# A nanobody on the strands of a CYTH domain

The surface covered by this nanobody is built mainly from β-strands, bordered by loops and a small piece of helix. It mixes aliphatic and aromatic side chains with amides, charged groups and accessible backbone. It belongs to a CYTH domain-containing protein from a Crocinitomicaceae bacterium. All structures and effects described here come from computational prediction, and real binding may differ.

Target sequence: MEQALDHLEIEHKFLLDNGFDSLKWIESCRALGPLNEKQLLVKDTYYVPGQDQTWIYRHRYDEEIQQLTVKSRGGDTEVRTEINLDLSGDNQDAKISAFLATLHIEEKHEVVKQIHVFDFPDCEVVQYNARCGDRSVSCLEFEAIAARTVHDALSILERYETALGYDSKRRTKINLFDLLVSGVNAGDQP

Starting nanobody: QVQLQESGGGLVQPGGSLRLSCAASGSISSIDEMGWYRQAPGKQREQVATIYINDRTDYADSVKGRFTISRDNAKNTVYLQMNSLKPEDTAVYYCNAFPYPLEYISDASWGQGTQVTVSS

The predicted pose of the binder on its target:
């Protein structure tokens, strides 16, 4: 169903360790001829519903955008619902916090990401370092864009993963919030 | 293991200046982010200044325009130049560092702290 893809995030994630060569990675991405390349500092506030593990909410405010986002949490981590509400004006963190508090959504966590983005016509390829409090993780993500079906999206991801040497690498099925906040041990990763 | 050593704290009069240093040593392949935090008696630890791998910086509102964070990558050292000091800046100042991952998930390293006291 075409409208289902309008609200889906379809991505593969890979954890990085001390064997990752960032300079070689950057050279490889550039060699594929991206449409755009940028480095961003992203600050997100995640709002966590109490006992409900279905949804997570994110407020992003930076120099370019302000968004309130809902993402699915408890299901498939590689095909997630993601709905973005674009907001204008100055930072609305106090209003968003107060609004969500009326829904009893008061637990919040700040995540800082340093992201290196390579935009391709049908895929966004990113490397980032993210931290929450004292905990940090480094990842690669391949996100399919402009796909018409989930099958098409997966074919897109495979093409870029193969081109960048990640087609045989083990993916993580653990979303970023759970890696940073929920205490998931990387050594316990299936 | 990354070890952090802060220095440069002390007693200073209001309006004065101090420069804090934080030297990183040990098994360092790279450092992603370094920062300064402070904790005053009876208060929670708060961010003061952060410097990122591409030299972007971030400051708490209370110190913008007075404090400057800088980095010497050859020495793996971060500095905090503190000008126009106020009694409200009195705290233990801690340095932290997030190394580029040694494992899939890493924790920040923290120094032991250095006391800054601003009083007449």
């Amino acid at each position: 169903m075409e409208q289902a893809l309008d609200h889906l995030e379809i991505e593969h994630k890979f954890l990085l360790d001390n064997g990752f060569d960032s300079l070689k990675w950057i050279e490889s991405c550039r060699a594929l001829g991206p449409l755009n390349e940028k480095q961003l500092l992203v600050k997100d506030t995640y709002y966590v519903p109490g006992q409900d593990q279905t949804w997570i909410y994110r407020h992003r405010y930076d120099e370019e955008i302000q968004q309130l986002t809902v993402k699915s949490r408890g299901g498939d981590t590689e095909v997630r619902t993601e709905i973005n509400l674009d907001l204008s004006g100055d930072n609305q963190d106090a209003k968003i916090s107060a609004f969500l508090a009326t829904l009893h959504i008061e637990e919040k966590h700040e995540v800082v990401k340093q992201i290196h983005v390579f935009d391709f016509p049908d895929c966004e390829v990113v490397q980032y370092n993210a931290r929450c409090g004292d905990r940090s993780v480094s990842c690669l993500e391949f996100e399919a864009i402009a796909a018409r079906t989930v099958h098409d999206a997966l074919s897109i991801l495979e093409r870029y993963e193969t081109a960048l040497g990640y087609d045989s690498k083990r993916r993580t099925k653990i979303n970023l919030f759970d890696l940073l906040v929920s205490g998931v041990n990387a050594g316990d990763q299936p | 293991q990354v070890q952090l050593q802060e220095s440069g704290g002390g007693l200073v009069q209001p309006g004065g200046s101090l420069r804090l240093s934080c030297a990183a040593s040990g098994s360092i392949s790279s450092i992603d982010e370094m920062g300064w935090y402070r904790q005053a008696p009876g208060k929670q630890r708060e961010q003061v200044a952060t410097i990122y791998i591409n030299d972007r910086t971030d400051y708490a509102d209370s110190v913008k325009g007075r404090f400057t964070i800088s980095r010497d990558n050859a020495k793996n050292t971060v500095y905090l130049q503190m000008n126009s000091l106020k009694p409200e800046d009195t705290a233990v100042y801690y340095c932290n560092a997030f190394p580029y991952p040694l494992e899939y998930i890493s924790d920040a390293s923290w120094g032991q702290g250095t006391q800054v006291t601003v009083s007449s």

Numbering is sequential along each chain and follows no antibody convention. In the starting complex, the binder's CDR1 meets target Gln114, Asn129 and Arg131, while CDR2 lies over target Gln39, Leu40, Leu41, Lys43, Val112 and Gln114. CDR3 extends from the target's Leu15–Phe20 segment to its Asp134–Ser136 segment and Ala186.

Every replacement is made in the binder. Each variant is compared with its parent, the best design up to that point.

## 1. Ile53→Thr

Ile53→Thr, in CDR2, leaves predicted binding about the same. Isoleucine hydrogen-bonds to target Gln114 through its backbone. Threonine keeps that bond and adds one through its hydroxyl. Elsewhere, binder Glu33 gains packing against target Arg131, while binder Tyr100 loses it with target Phe20. An added hydrogen bond may do little more than replace one to water. The parent is retained.

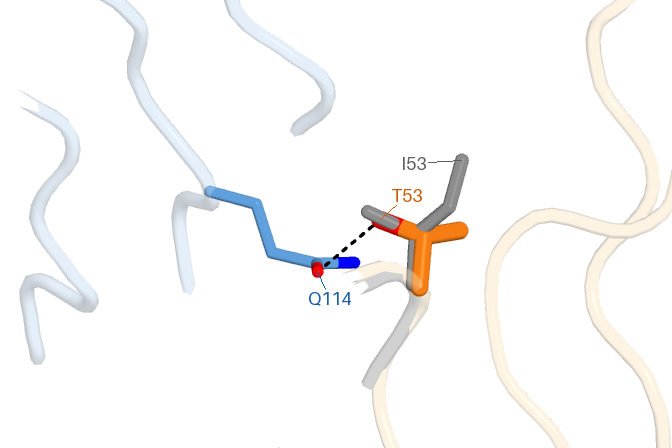
Ile53→Thr beside target Gln114, with the old side chain in gray, the new one in orange and target residues in blue. These views use one predicted model apiece and draw its polar contacts as dashes; the text counts only contacts that most of the models share.

## 2. Arg56→Trp + Ser106→Glu

Arg56→Trp + Ser106→Glu gives a large predicted loss. In the parent, Arg56 hydrogen-bonds to the backbone of target Gln39 and rests against Leu40, while Ser106 pairs backbone to backbone with target Ser136. The variant cannot be placed reliably on the target. A rigid indole or a longer, charged side chain may fit poorly, but their effects cannot be separated.

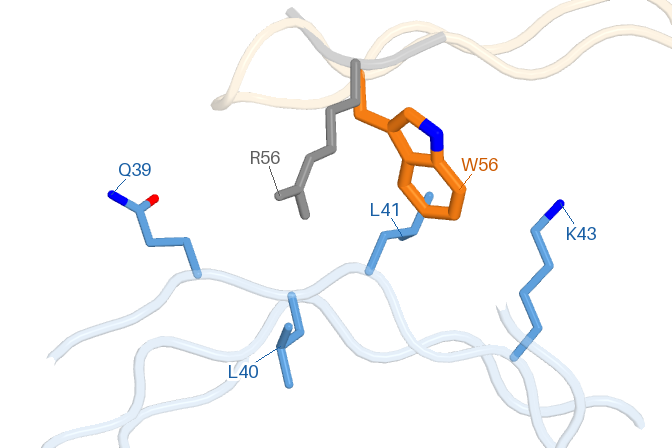
Arg56→Trp, overlaid on the parent's pose, with target Gln39, Leu40, Leu41 and Lys43.

## 3. Tyr52→His + Leu102→Glu

Tyr52→His + Leu102→Glu is predicted to weaken binding greatly. Tyr52 lies against target Leu41, Val112 and Gln114, whereas Leu102 only grazes target Asn18. No dependable arrangement emerges for the variant. The smaller, more polar histidine may cover the aliphatic patch poorly, and the new glutamate could be repelled by nearby target Asp17.

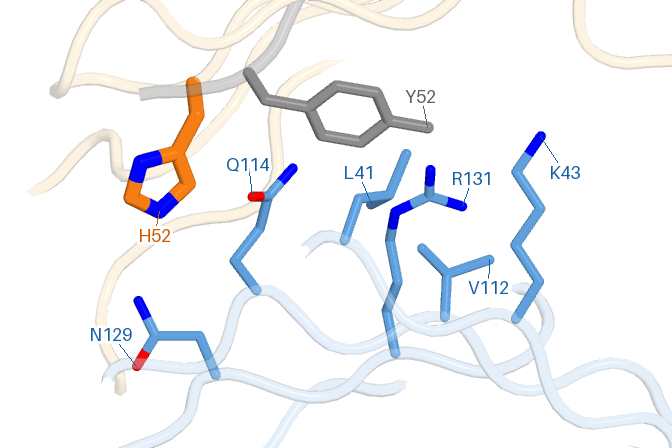
Tyr52→His among target Leu41, Lys43, Val112, Gln114, Asn129 and Arg131.

## 4. Tyr104→Trp + Ala108→Val

For Tyr104→Trp + Ala108→Val, the predicted effect is strongly negative. Tyr104 fits against target Leu15, Leu16, Asp17 and Ala186. Ala108 sits close to target Asp134, sharing a backbone hydrogen bond with it. Both replacements add bulk at occupied sites, so crowding is plausible, although the variant's position is too uncertain to show it.

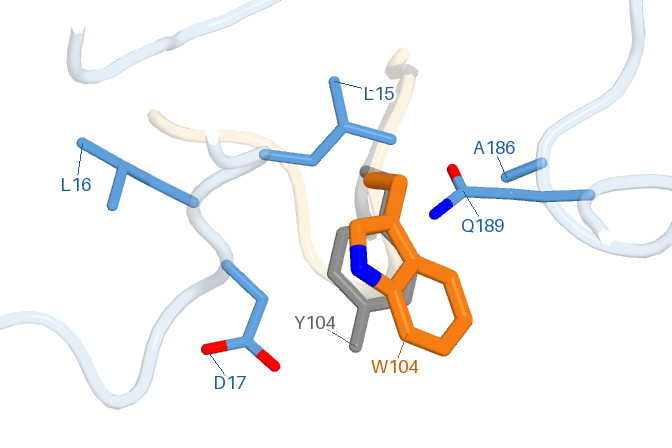
Tyr104→Trp near target Leu15, Leu16, Asp17, Ala186 and Gln189.

## 5. Tyr100→Phe + Asp107→Glu

Tyr100→Phe + Asp107→Glu is expected to help. Tyr100 contacts target Phe20 and Asn129, and phenylalanine extends that contact to Leu16, Asp17 and Ser138. Without a hydroxyl, the ring may settle more closely against the surface. Position 107 stays peripheral: aspartate skims target Asp134 and Arg135, and glutamate only Asp134. Binder Ile105 loses contact with target Ala186.

The ring shows the more visible change, but the gain belongs to the pair. This variant becomes the parent.

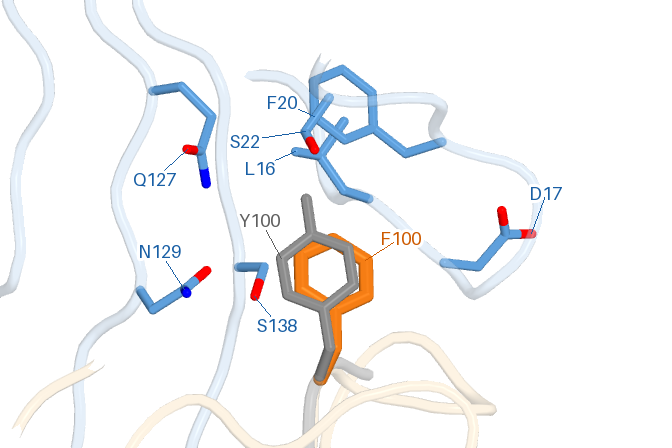
Tyr100→Phe with target Leu16, Asp17, Phe20, Ser22, Gln127, Asn129 and Ser138.

## 6. Asn54→Ser

Asn54→Ser is expected to hurt. Asparagine makes only glancing contact with target Gln39, and the shorter serine finds no consistent partner. The backbone of neighbouring binder Ile53 also loses its hydrogen bond to target Gln114. This suggests an indirect effect through the way CDR2 sits in this parent, which is kept.

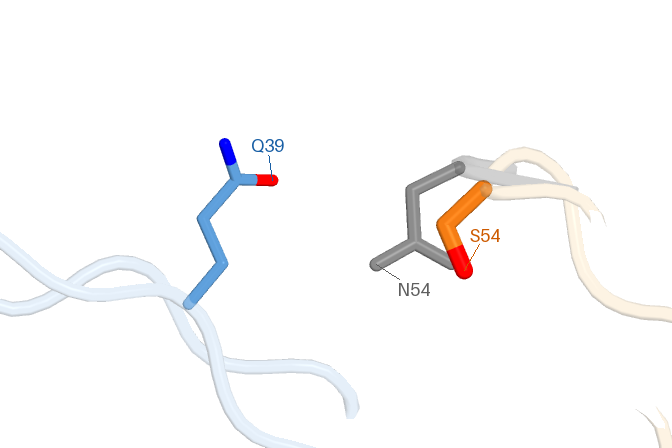
Asn54→Ser near target Gln39.

## 7. Asp58→Trp + Ser106→Asp

A large predicted loss follows Asp58→Trp + Ser106→Asp, and the binder's placement becomes uncertain. Tryptophan cannot reproduce the salt bridge from Asp58 to target Lys43. Aspartate at 106 could in principle keep serine's backbone bond to target Ser136, but it brings a charge close to that pairing. Either change could be responsible.

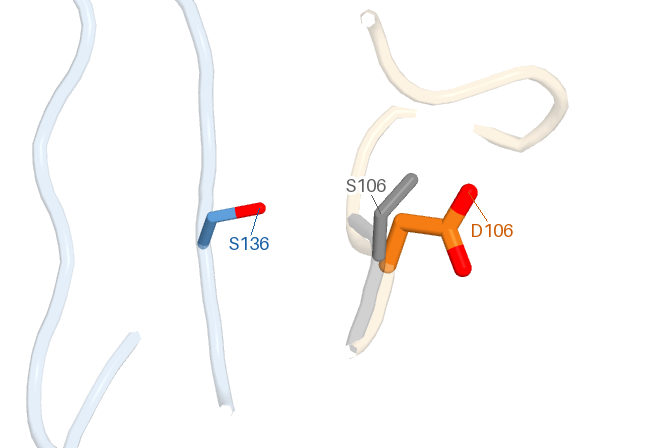
Ser106→Asp beside target Ser136.

## 8. Tyr52→Arg + Arg56→Thr

Tyr52→Arg + Arg56→Thr is predicted to weaken binding sharply, leaving no well-defined complex. A flexible cation takes the place of the ring that covers target Leu41, Val112 and Gln114. Threonine is too short to mimic Arg56, which in this parent reaches the backbone of target Gln39 and forms a salt bridge with Glu63. As in variant 3, loss of Tyr52 is a plausible but unisolated cause.

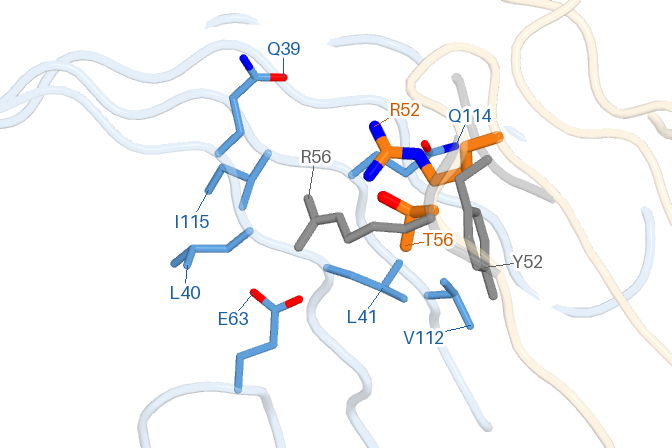
Tyr52→Arg + Arg56→Thr, overlaid on the parent's pose, with target Gln39, Leu40, Leu41, Glu63, Val112, Gln114 and Ile115.

## 9. Ile53→Leu + Phe100→Tyr

The predicted effect of Ile53→Leu + Phe100→Tyr is neutral. Leucine preserves the backbone bond to target Gln114. The restored tyrosine gives up phenylalanine's broad packing and only brushes target Phe20 and Asn129. Binder Ile105 regains target Ala186, while binder Asp32 loses its backbone bond to Gln114.

Phenylalanine again packs more extensively, yet the unchanged outcome cautions against crediting it alone for variant 5. The parent stays.

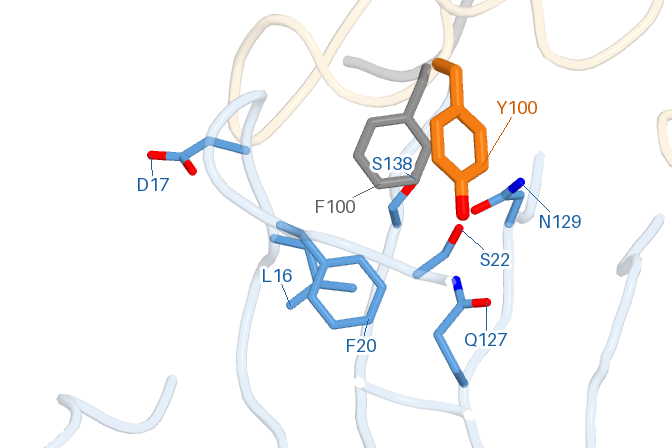
Phe100→Tyr with target Leu16, Asp17, Phe20, Ser22, Gln127, Asn129 and Ser138.

## 10. Glu33→Leu + Ile105→Phe

Glu33→Leu + Ile105→Phe is expected to hurt badly. Leucine removes the carboxylate that pairs with target Arg131, and phenylalanine puts a larger ring where Ile105 leans on target Arg135. With no trustworthy structure for the variant, a lost salt bridge and crowding both remain possible explanations.

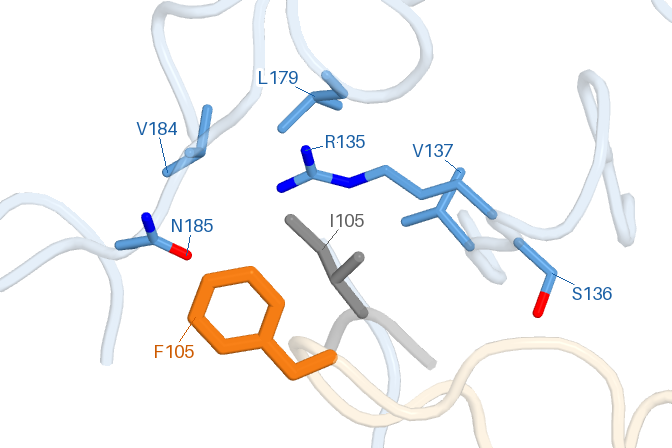
Ile105→Phe, overlaid on the parent's pose, with target Arg135, Ser136, Val137, Leu179, Val184 and Asn185.

## 11. Arg56→Ile + Leu102→Ala

Arg56→Ile + Leu102→Ala makes little predicted difference. Isoleucine surrenders the bonds to target Gln39 and Glu63 and merely grazes Leu41. Alanine exchanges leucine's packing on target Asn18 for faint contact with Asp17 and Asn18, and binder Ile105 recovers target Ala186.

Neither original side chain appears essential, which shifts suspicion in variants 3 and 8 toward position 52. These replacements are not carried forward.

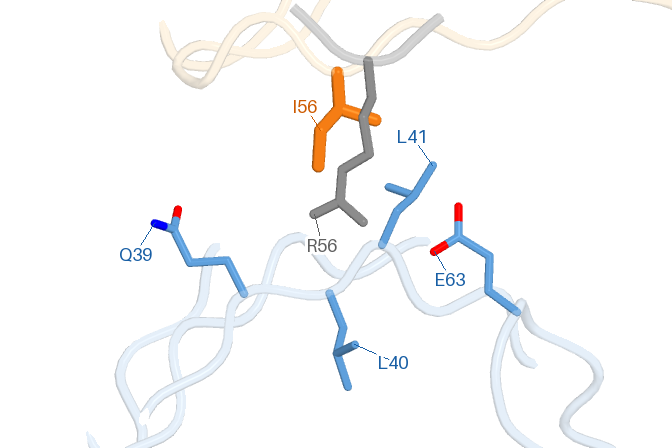
Arg56→Ile near target Gln39, Leu40, Leu41 and Glu63.

## 12. Asp58→Thr + Ser106→Thr

With Asp58→Thr + Ser106→Thr, the predicted effect is strongly negative and no convincing placement remains. Neutral threonine at 58 cannot form a salt bridge with target Lys43. At 106 it keeps a hydroxyl but adds a methyl group beside the backbone pairing with target Ser136. The same positions change as in variant 7, so their contributions remain entangled.

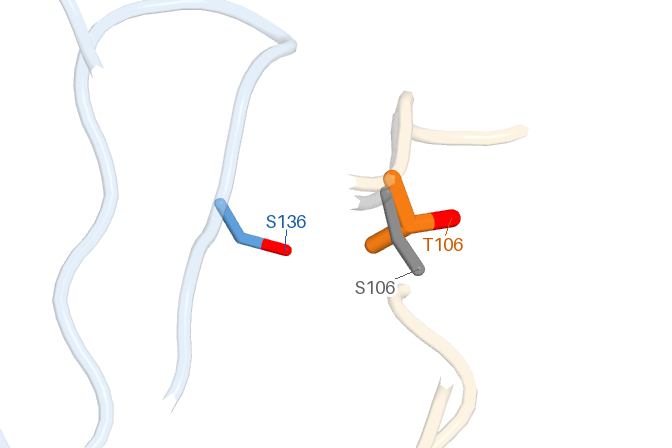
Ser106→Thr beside target Ser136.

## 13. Asp32→Asn

Asp32→Asn, in CDR1, brings a large predicted gain. Both residues hydrogen-bond to target Gln114 through the backbone, and both bond to and lie against target Asn129. Binder Ile105 regains target Ala186, but it also does so in the neutral variants 9 and 11.

The contacts therefore do not explain the gain. One inference is that a neutral amide costs less to strip of water than a carboxylate whose partners are uncharged. This variant becomes the parent.

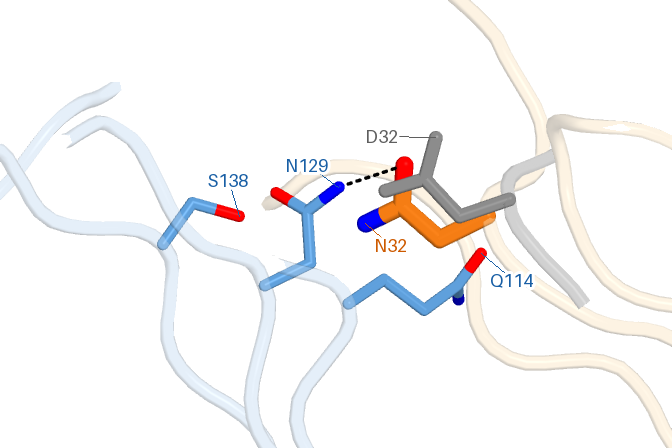
Asp32→Asn with target Gln114, Asn129 and Ser138.

## 14. Asn54→Ser + Arg56→Ile

Asn54→Ser + Arg56→Ile is predicted to strengthen binding. Where asparagine only skims target Gln39 and Gln114, serine lies against Gln114 and hydrogen-bonds to it. Isoleucine trades the salt bridge with target Glu63 for nonpolar contact with Leu40.

The neighbours adjust too. Binder Asn32 gains a hydrogen bond to target Ser138, while binder Tyr52 bonds to target Arg131 and binder Glu33 packs against it. Binder Asn32 and Ile53 lose their backbone bonds to Gln114, and binder Phe98 loses contact with target Gly133.

Ser54 alone gives a predicted loss in variant 6, and Ile56 is part of a neutral pair in variant 11. Their value here probably depends on each other, on Asn32, or on both. Both pass into the new parent.

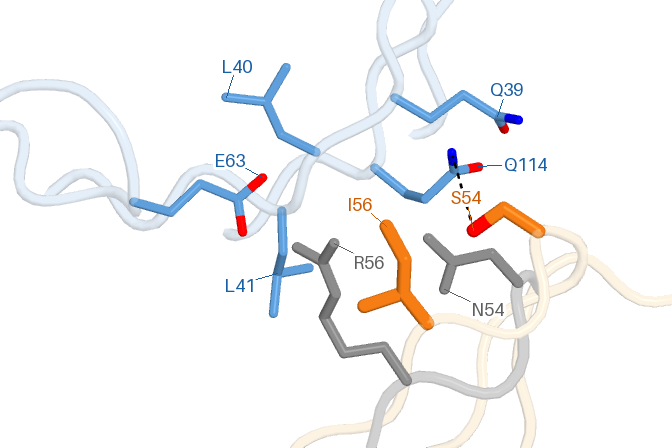
Asn54→Ser + Arg56→Ile with target Gln39, Leu40, Leu41, Glu63 and Gln114.

## 15. Asp58→Pro + Ser106→Thr

Asp58→Pro + Ser106→Thr produces a predicted loss. Proline forfeits the salt bridge with target Lys43 and most of the contact with Leu41. Threonine keeps the backbone pairing with target Ser136 but loses serine's additional hydrogen bond to it. Binder Ile105 gains contact with target Val137, while binder Leu102 loses a backbone bond to target Asn18. The missing polar interactions plausibly account for the result, and the parent stands.

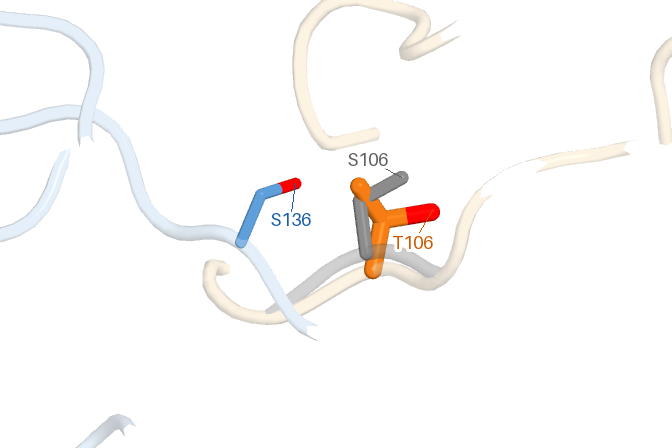
Ser106→Thr next to target Ser136.

## The resulting design

Variant 14 is the best overall, with a confidently modelled interface and a large predicted gain over the start. It carries Asp32→Asn + Asn54→Ser + Arg56→Ile + Tyr100→Phe + Asp107→Glu.

Final nanobody: QVQLQESGGGLVQPGGSLRLSCAASGSISSINEMGWYRQAPGKQREQVATIYISDITDYADSVKGRFTISRDNAKNTVYLQMNSLKPEDTAVYYCNAFPFPLEYISEASWGQGTQVTVSS

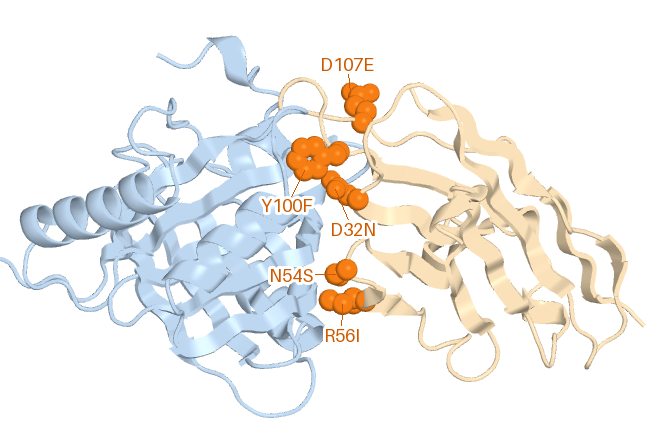
The whole final complex, with the target in pale blue, the binder in pale orange and side chains that differ from the start as orange spheres.

## What this surface asks of a binder

The predictions favor neutral polar groups against the target's amides and hydroxyls. The clearest case is binder Asn32, facing target Asn129 and Ser138. In its company, Ser54 at target Gln114 and Ile56 on target Leu40 are favored as a pair. Binder acids belong opposite target cations, with Glu33 at Arg131 and Asp58 at Lys43.

Binder aromatics supply much of the modelled packing: Tyr52 on target Leu41 and Val112, Phe98 on Arg131, Asp134 and Ser136, Phe100 beside Phe20, and Tyr104 along Leu15–Asp17. Tyrosine at 100 is tolerated alongside Leu53. CDR3 also pairs with the target's backbone, through Pro101 and Leu102 to Asn18 and through the small Ser106 and Ala108 to Ser136 and Asp134. Framework Trp110 adds a hydrogen bond to target Asp134.

The predictions disfavor aspartate at binder position 32 and Ser54 introduced alone into the earlier background. They also argue against replacing Tyr52, removing the acids at 33 and 58, or enlarging 104, 105, 106 and 108, although these warnings all rest on paired replacements. Positions 53 and 102 appear more forgiving.